# Nanobody variants against Anopheles protein NATD1

Target sequence, protein NATD1 from Anopheles: MSCLLAARTIASRLSTNRRYGTAALAAAAVRNDPKREKFVIALGESDEAYLKYSENRTSNTISLEHTFVPDAGKGKGLGKQLAEAAFQYAIEKQLKVKLECDFTVKYFKDNESKYKAYVTE

Starting nanobody (VHH) binder, numbered sequentially along the chain: EVQLVESGGGLVQPGGSLTLSCAASGFTFEDYLMAWYRQAPGKKRELVAGINFRGHTSYMDSVKGRFTISRDNAKNSVYLQMNSLRAEDTAVYYCATRDLDGYDGSIVWGQGTLVTVSS

Backbone model:
């Protein structure tokens, strides 16, 4: 009679899937909505946190203009997640970043060595 | 922790001038948007003027040309120069910013300073 496995462990695969995607109902995922020029985090029903941007293909820049976190999203670090997604997008698209939003200035300052080469203003 | 302390309010006649000051502490002042709000009795608190980290300013329509917001990053201070004051400018004026430590943008208010424009 062979031994049966009583339990299994899936820890390694679960940790690699904790990126800011649409893995769960709760909308911890950041999504880029280019038609509205927003990075968004859905907060259920019709609520969302967002970072409004404008991309300039002529100058190869992205301006990070406005960040909004509604009351339902307070205390969860959502402004950080939005700023991180915006910087990663800019790096992937080879865009220089213009900081017009205080959330993104704080994020940049907290991570300056990582992003210094990508910020123009 | 973020602290904002207003001063400079008082009684002034119509057409007069007043300078409000706001001393800030507990954050990297030069990186933050700073704003002045006001609240008249029985009315909602409204944004009067803002100044971002680059020094770009914005104003509500009724104060454009009369009020000037400025900042002094060396003194961690923001100012509101109010000229050509009118009775409708009577309000408690609040210095404000956003507390960004939690990355949620909660507004931090000062205690307010009363401006009364009356003959």
């Amino acid at each position: 009679m062979s031994c049966l496995l009583a339990a299994r462990t899936i820890a390694s695969r679960l940790s690699t899937n904790r990126r800011y995607g649409t893995a769960a109902l709760a909308a911890a995922a950041v999504r880029n909505d280019p038609k509205r020029e927003k990075f968004v985090i859905a907060l259920g029903e019709s609520d969302e946190a967002y970072l409004k941007y404008s991309e300039n293909r002529t100058s190869n820049t992205i301006s990070l203009e406005h960040t909004f976190v509604p009351d339902a999203g307070k205390g969860k670090g959502l402004g950080k997640q939005l700023a991180e997604a915006a910087f990663q997008y800019a790096i992937e698209k080879q865009l220089k970043v213009k900081l017009e939003c205080d959330f993104t200035v704080k994020y940049f300052k907290d991570n300056e060595s990582k992003y210094k080469a990508y910020v123009t203003e | 922790e973020v602290q904002l302390v207003e001063s400079g309010g008082g009684l002034v006649q119509p057409g007069g001038s007043l300078t409000l000051s706001c001393a800030a502490s507990g954050f990297t002042f030069e990186d933050y948007l700073m704003a002045w709000y006001r609240q008249a009795p029985g009315k909602k608190r409204e944004l009067v003027a803002g100044i971002n980290f680059r020094g770009h300013t914005s104003y509500m329509d009724s104060v454009k040309g009369r009020f000037t917001i400025s900042r002094d990053n060396a003194k961690n201070s923001v100012y509101l120069q109010m000229n050509s004051l009118r009775a409708e400018d009577t309000a408690v004026y609040y210095c404000a910013t956003r507390d960004l430590d939690g990355y949620d943008g909660s507004i931090v208010w000062g205690q307010g300073t009363l401006v009364t424009v009356s003959s």

All structures and effects on binding described here are computed, and none has been tested by experiment.

(1) D31Y/L100G comes out behind the starting design, the initial reference, in the prediction. In the reference, binder D31 in CDR1 rests against target V105 and K109, while binder L100 in CDR3 covers target D102, F103 and K106 on the same helix. The mutant cannot be placed reliably. Losing the leucine's nonpolar surface may matter, but the two swaps cannot be separated.

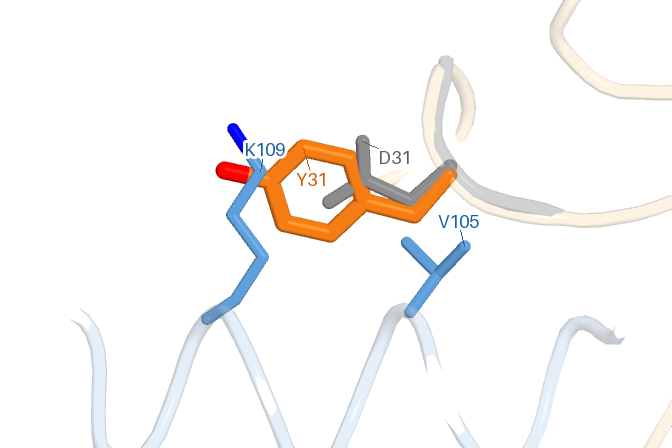
D31Y overlaid on the reference pose near target V105 and K109, with the old side chain gray, the new one orange and target residues blue. Only one of the repeated predictions is pictured each time, with dashes for its possible hydrogen bonds; a bond that most other predictions lack is treated as absent in the text.

(2) F53W/Y103K makes predicted binding much weaker. Binder F53 in CDR2 lies against target L99, E100 and V105. Binder Y103 in CDR3 contacts target G77, G79, K80, F103, K106 and Y107, with a hydrogen bond to D110 and another, between backbones, to G79. The mutant's binding mode is uncertain. Lysine may be unwelcome among the target's lysines, though the bulkier tryptophan could also contribute.

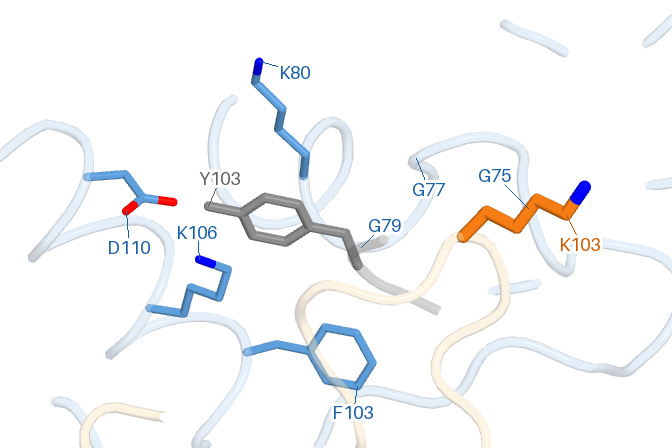
Y103K overlaid on the reference pose, with target residues including K80, F103, K106 and D110.

(3) Y103P is predicted to be damaging. No dependable complex emerges, so the explanation is inferred from the reference. Proline lacks both the aromatic ring that meets target F103 and Y107 and the hydroxyl suited to target D110, and it constrains a backbone that pairs with target G79.

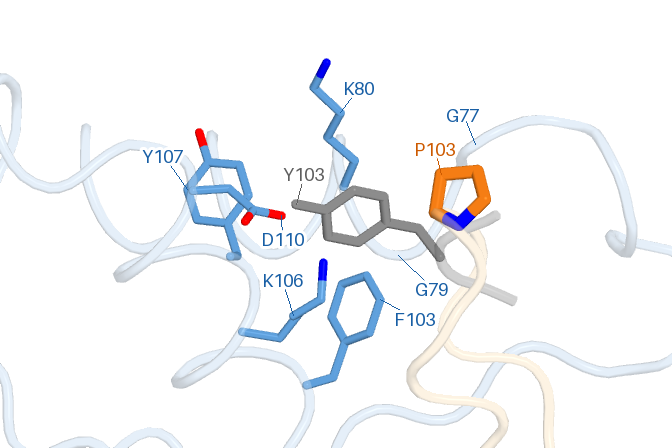
Y103P with target G77, G79, K80, F103, K106, Y107 and D110.

(4) G102T leaves predicted binding essentially unchanged. Glycine and threonine at this CDR3 position both only graze target G77, and binder R54 gains some packing against target E100. The loop appears to have room for a small branched side chain without profiting from it, and the swap is not kept.

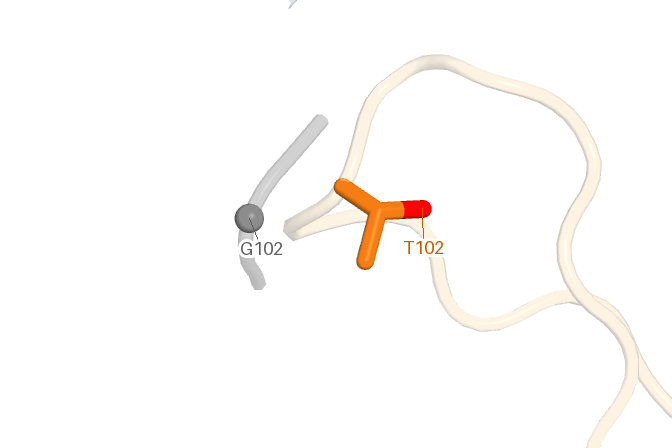
G102T with the reference binder overlaid on the mutant's pose and no target residue close enough to draw.

(5) With D104W, predicted binding is greatly reduced. Binder D104 in CDR3 lies against target K74 and hydrogen-bonds to it and to the backbone of target G75. The model finds no convincing placement for the mutant. A small acidic residue probably suits this lysine-bearing target loop better than a large indole does.

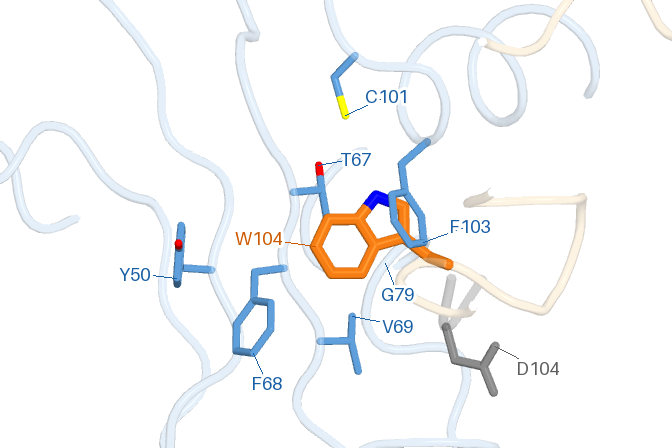
D104W overlaid on the reference pose, with target residues including T67, F68, V69 and F103.

(6) Y32T/R54K comes out far ahead in the prediction and becomes the reference. Binder position 32 trades a marginal contact with target K106 for one with target D102. In CDR2, binder K54 retains the arginine's salt bridge to target E100 and hydrogen bond to the target L99 backbone, adds packing against E100, and drops the bond to target E121. Binder Y103 also loses its packing with target G77. These changes do not clearly explain so large a gain, and neither swap can be credited alone.

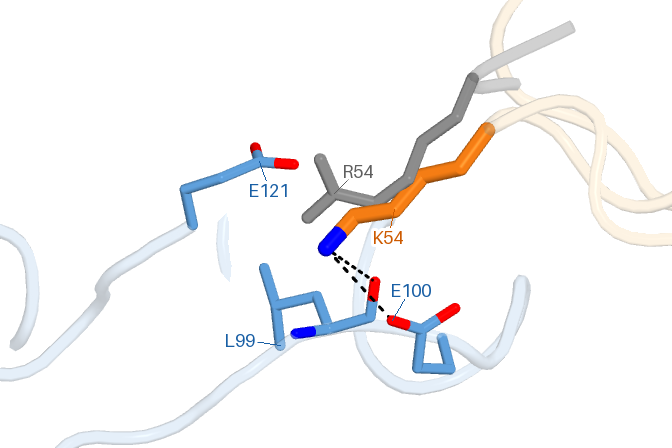
R54K with target L99, E100 and E121.

(7) S106N improves predicted binding and is carried forward with Y32T/R54K. The serine in binder CDR3 scarcely reaches target K74, whereas asparagine hydrogen-bonds to it. The longer amide side chain plausibly bridges the gap, adding a hold on the loop that binder D104 already engages.

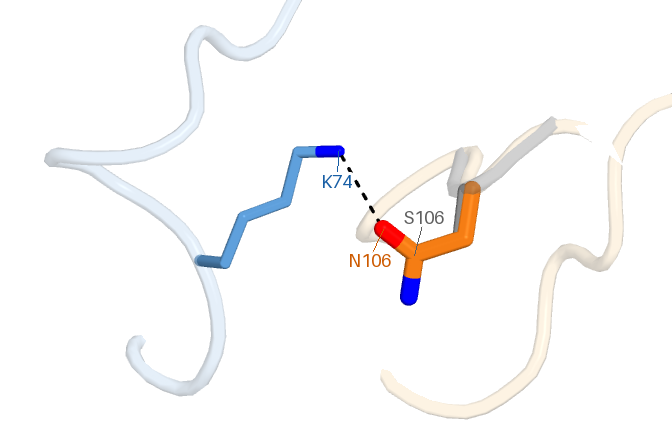
S106N with target K74.

(8) For D104T, predicted binding is much weaker. Threonine only brushes target K74 and F103 and lacks the aspartate's hydrogen bond to the target G75 backbone. Neighboring binder Y103 also loses its packing and backbone hydrogen bond with target G79, which suggests that the aspartate helps seat this stretch of CDR3.

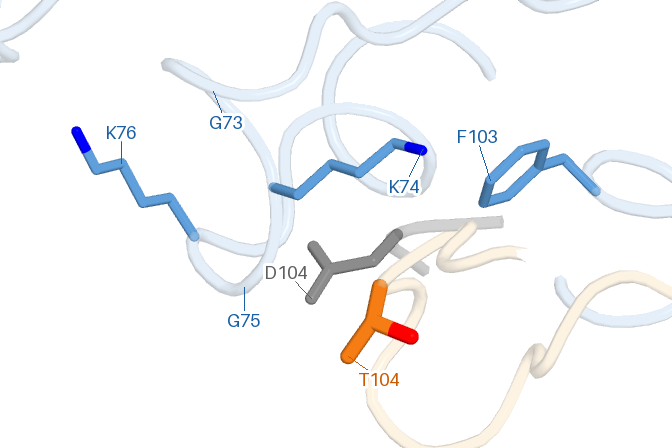
D104T with target G73, K74, G75, K76 and F103.

(9) R98Y is predicted to be severely damaging. Binder R98 in CDR3 forms a salt bridge with target D102, hydrogen-bonds to the target T67 backbone and leans on target F103. The mutant's contacts cannot be assigned with confidence. Tyrosine offers a flat surface but no positive charge, so it probably cannot fill all these roles.

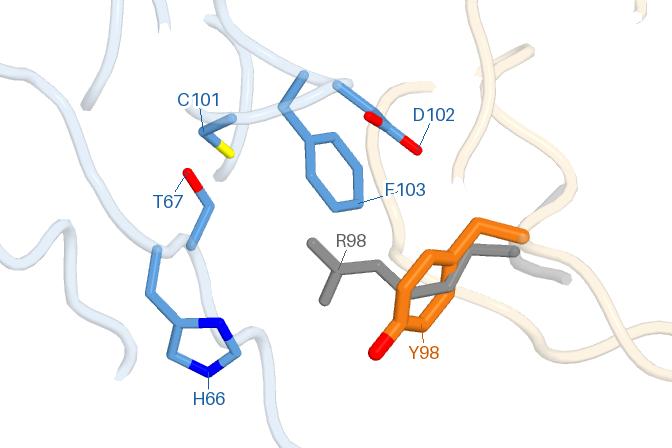
R98Y with target H66, T67, C101, D102 and F103.

(10) D104L falls far behind the reference in the prediction, and its position on the target is unresolved. Leucine branches much as aspartate does, but its side chain can neither hydrogen-bond to target G75 nor complement the charge of target K74. Shape alone seems insufficient here.

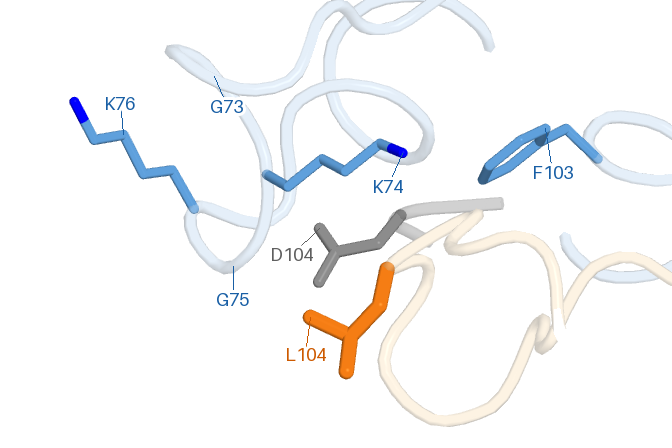
D104L with target G73, K74, G75, K76 and F103.

(11) F53V makes predicted binding much stronger and joins the reference. The binder's phenylalanine contacts target L99, E100, C101 and V105. Valine keeps E100 and V105, gives up the others and reaches target D102. Binder K54 meanwhile loses its hydrogen bond to target L99 and its salt bridge to target E100, so neither appears essential. A compact nonpolar side chain may fit better where the target loop enters the helix, although the contacts do not account for the size of the gain.

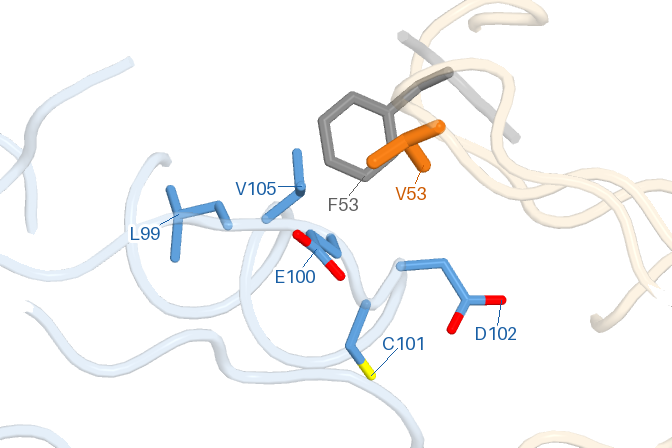
F53V with target L99, E100, C101, D102 and V105.

(12) Y103E sharply reduces predicted binding and yields no trustworthy complex. Glutamate removes the ring that sits among target K80, F103, K106 and Y107. It would also bring a negative charge toward target D110, the tyrosine's hydrogen-bond partner, and the nearby target lysines apparently do not compensate.

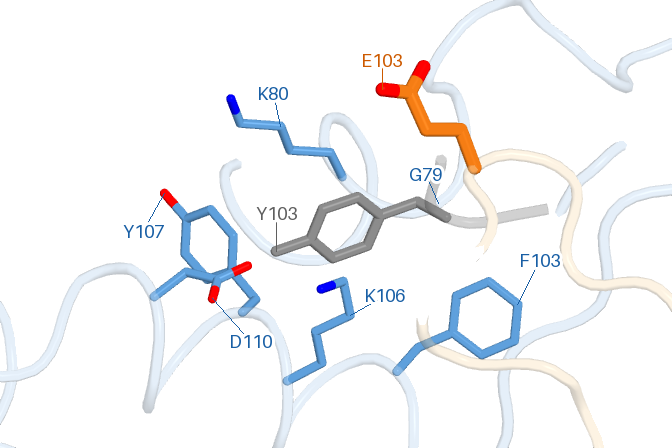
Y103E overlaid on the reference pose, with target G79, K80, F103, K106, Y107 and D110.

(13) D104K is predicted to be highly damaging. The aspartate's contacts with target K74 and G75 give way to an uncertain arrangement. A long, positive side chain would approach target K74 and K76, so both repulsion and excess length are plausible causes.

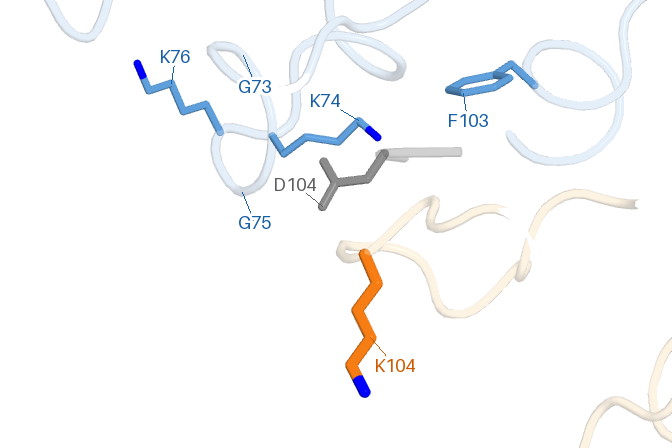
D104K overlaid on the reference pose, with target G73, K74, G75, K76 and F103.

(14) D31K/Y103M comes out far behind in the prediction, with no well-defined binding mode. In the current reference, binder D31 forms a salt bridge with target K109, which lysine would turn into a meeting of like charges. Methionine at binder position 103 is nonpolar but has no ring and no hydroxyl for target D110. Either swap, or both, could be responsible.

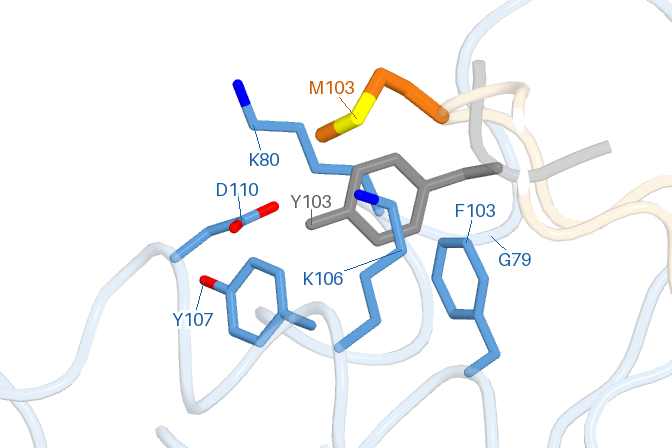
Y103M with target G79, K80, F103, K106, Y107 and D110.

(15) With N52H, predicted binding is weaker. Binder N52 in CDR2 makes only glancing contact with target E100, while histidine packs against target L4 and H66. The added contacts do not explain the decline.

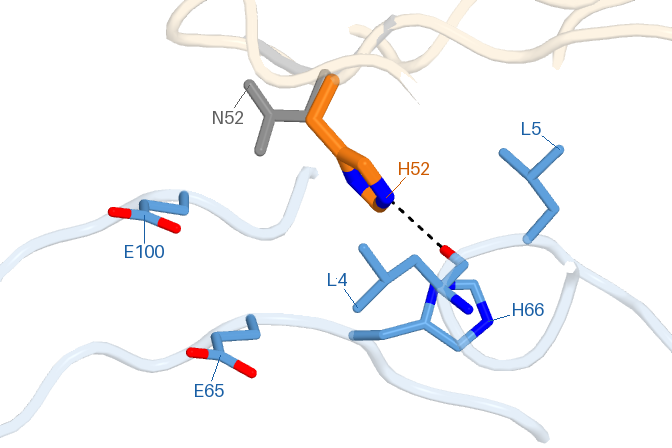
N52H with target L4, L5, E65, H66 and E100.

(16) D104E greatly reduces predicted binding. Glutamate preserves the charge and the hydrogen bond to the target G75 backbone, but packing against target K74 disappears, the binder shifts, and binder Y103 loses its backbone bond to target G79. One extra methylene seems enough to unseat CDR3, implying that length matters even when charge is conserved.

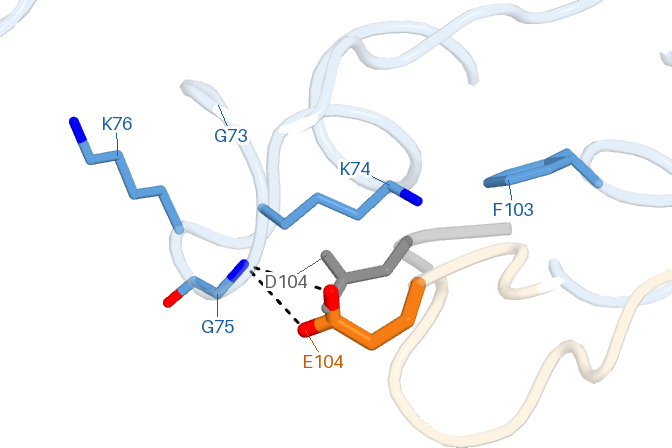
D104E with target G73, K74, G75, K76 and F103.

The best design overall carries Y32T/F53V/R54K/S106N. It comes out far ahead of the starting design in the prediction, and its interface is modeled with confidence.

Final sequence: EVQLVESGGGLVQPGGSLTLSCAASGFTFEDTLMAWYRQAPGKKRELVAGINVKGHTSYMDSVKGRFTISRDNAKNSVYLQMNSLRAEDTAVYYCATRDLDGYDGNIVWGQGTLVTVSS

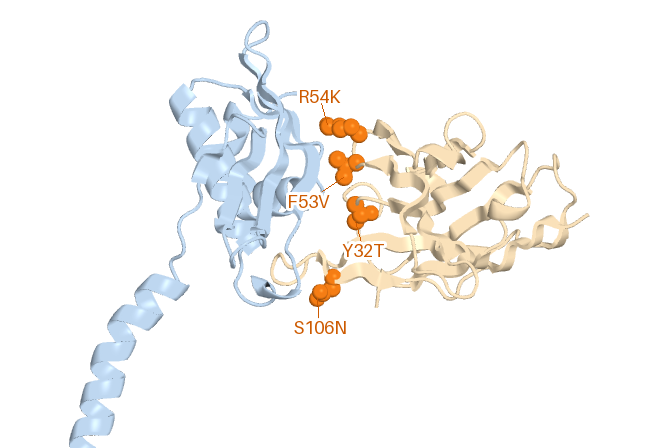
The whole final complex, with the target pale blue, the binder pale orange and side chains that differ from the start as orange spheres.

The predictions favor a binder anchored by R98, Y103 and D104 in CDR3. Arginine supplies a positive charge for target D102 and a hydrogen bond to target T67. Tyrosine lays its ring between target K80 and the helix bearing F103 and Y107, while bonding to target G79 and D110. Aspartate provides a short acidic side chain for the target loop at K74 and G75, supported by the amide of binder N106.

Around this core, the predictions favor a compact nonpolar valine at binder position 53, against target E100, D102 and V105. Binder T32 and K54 are favored as a pair, with K54 and binder H56 resting on target E100. Nonpolar binder L100 and acidic binder D31 line the target helix, although neither is varied alone. The changes to avoid are tyrosine at binder position 98, loss of the tyrosine at 103, histidine at 52, and replacement of the aspartate at 104, even by glutamate.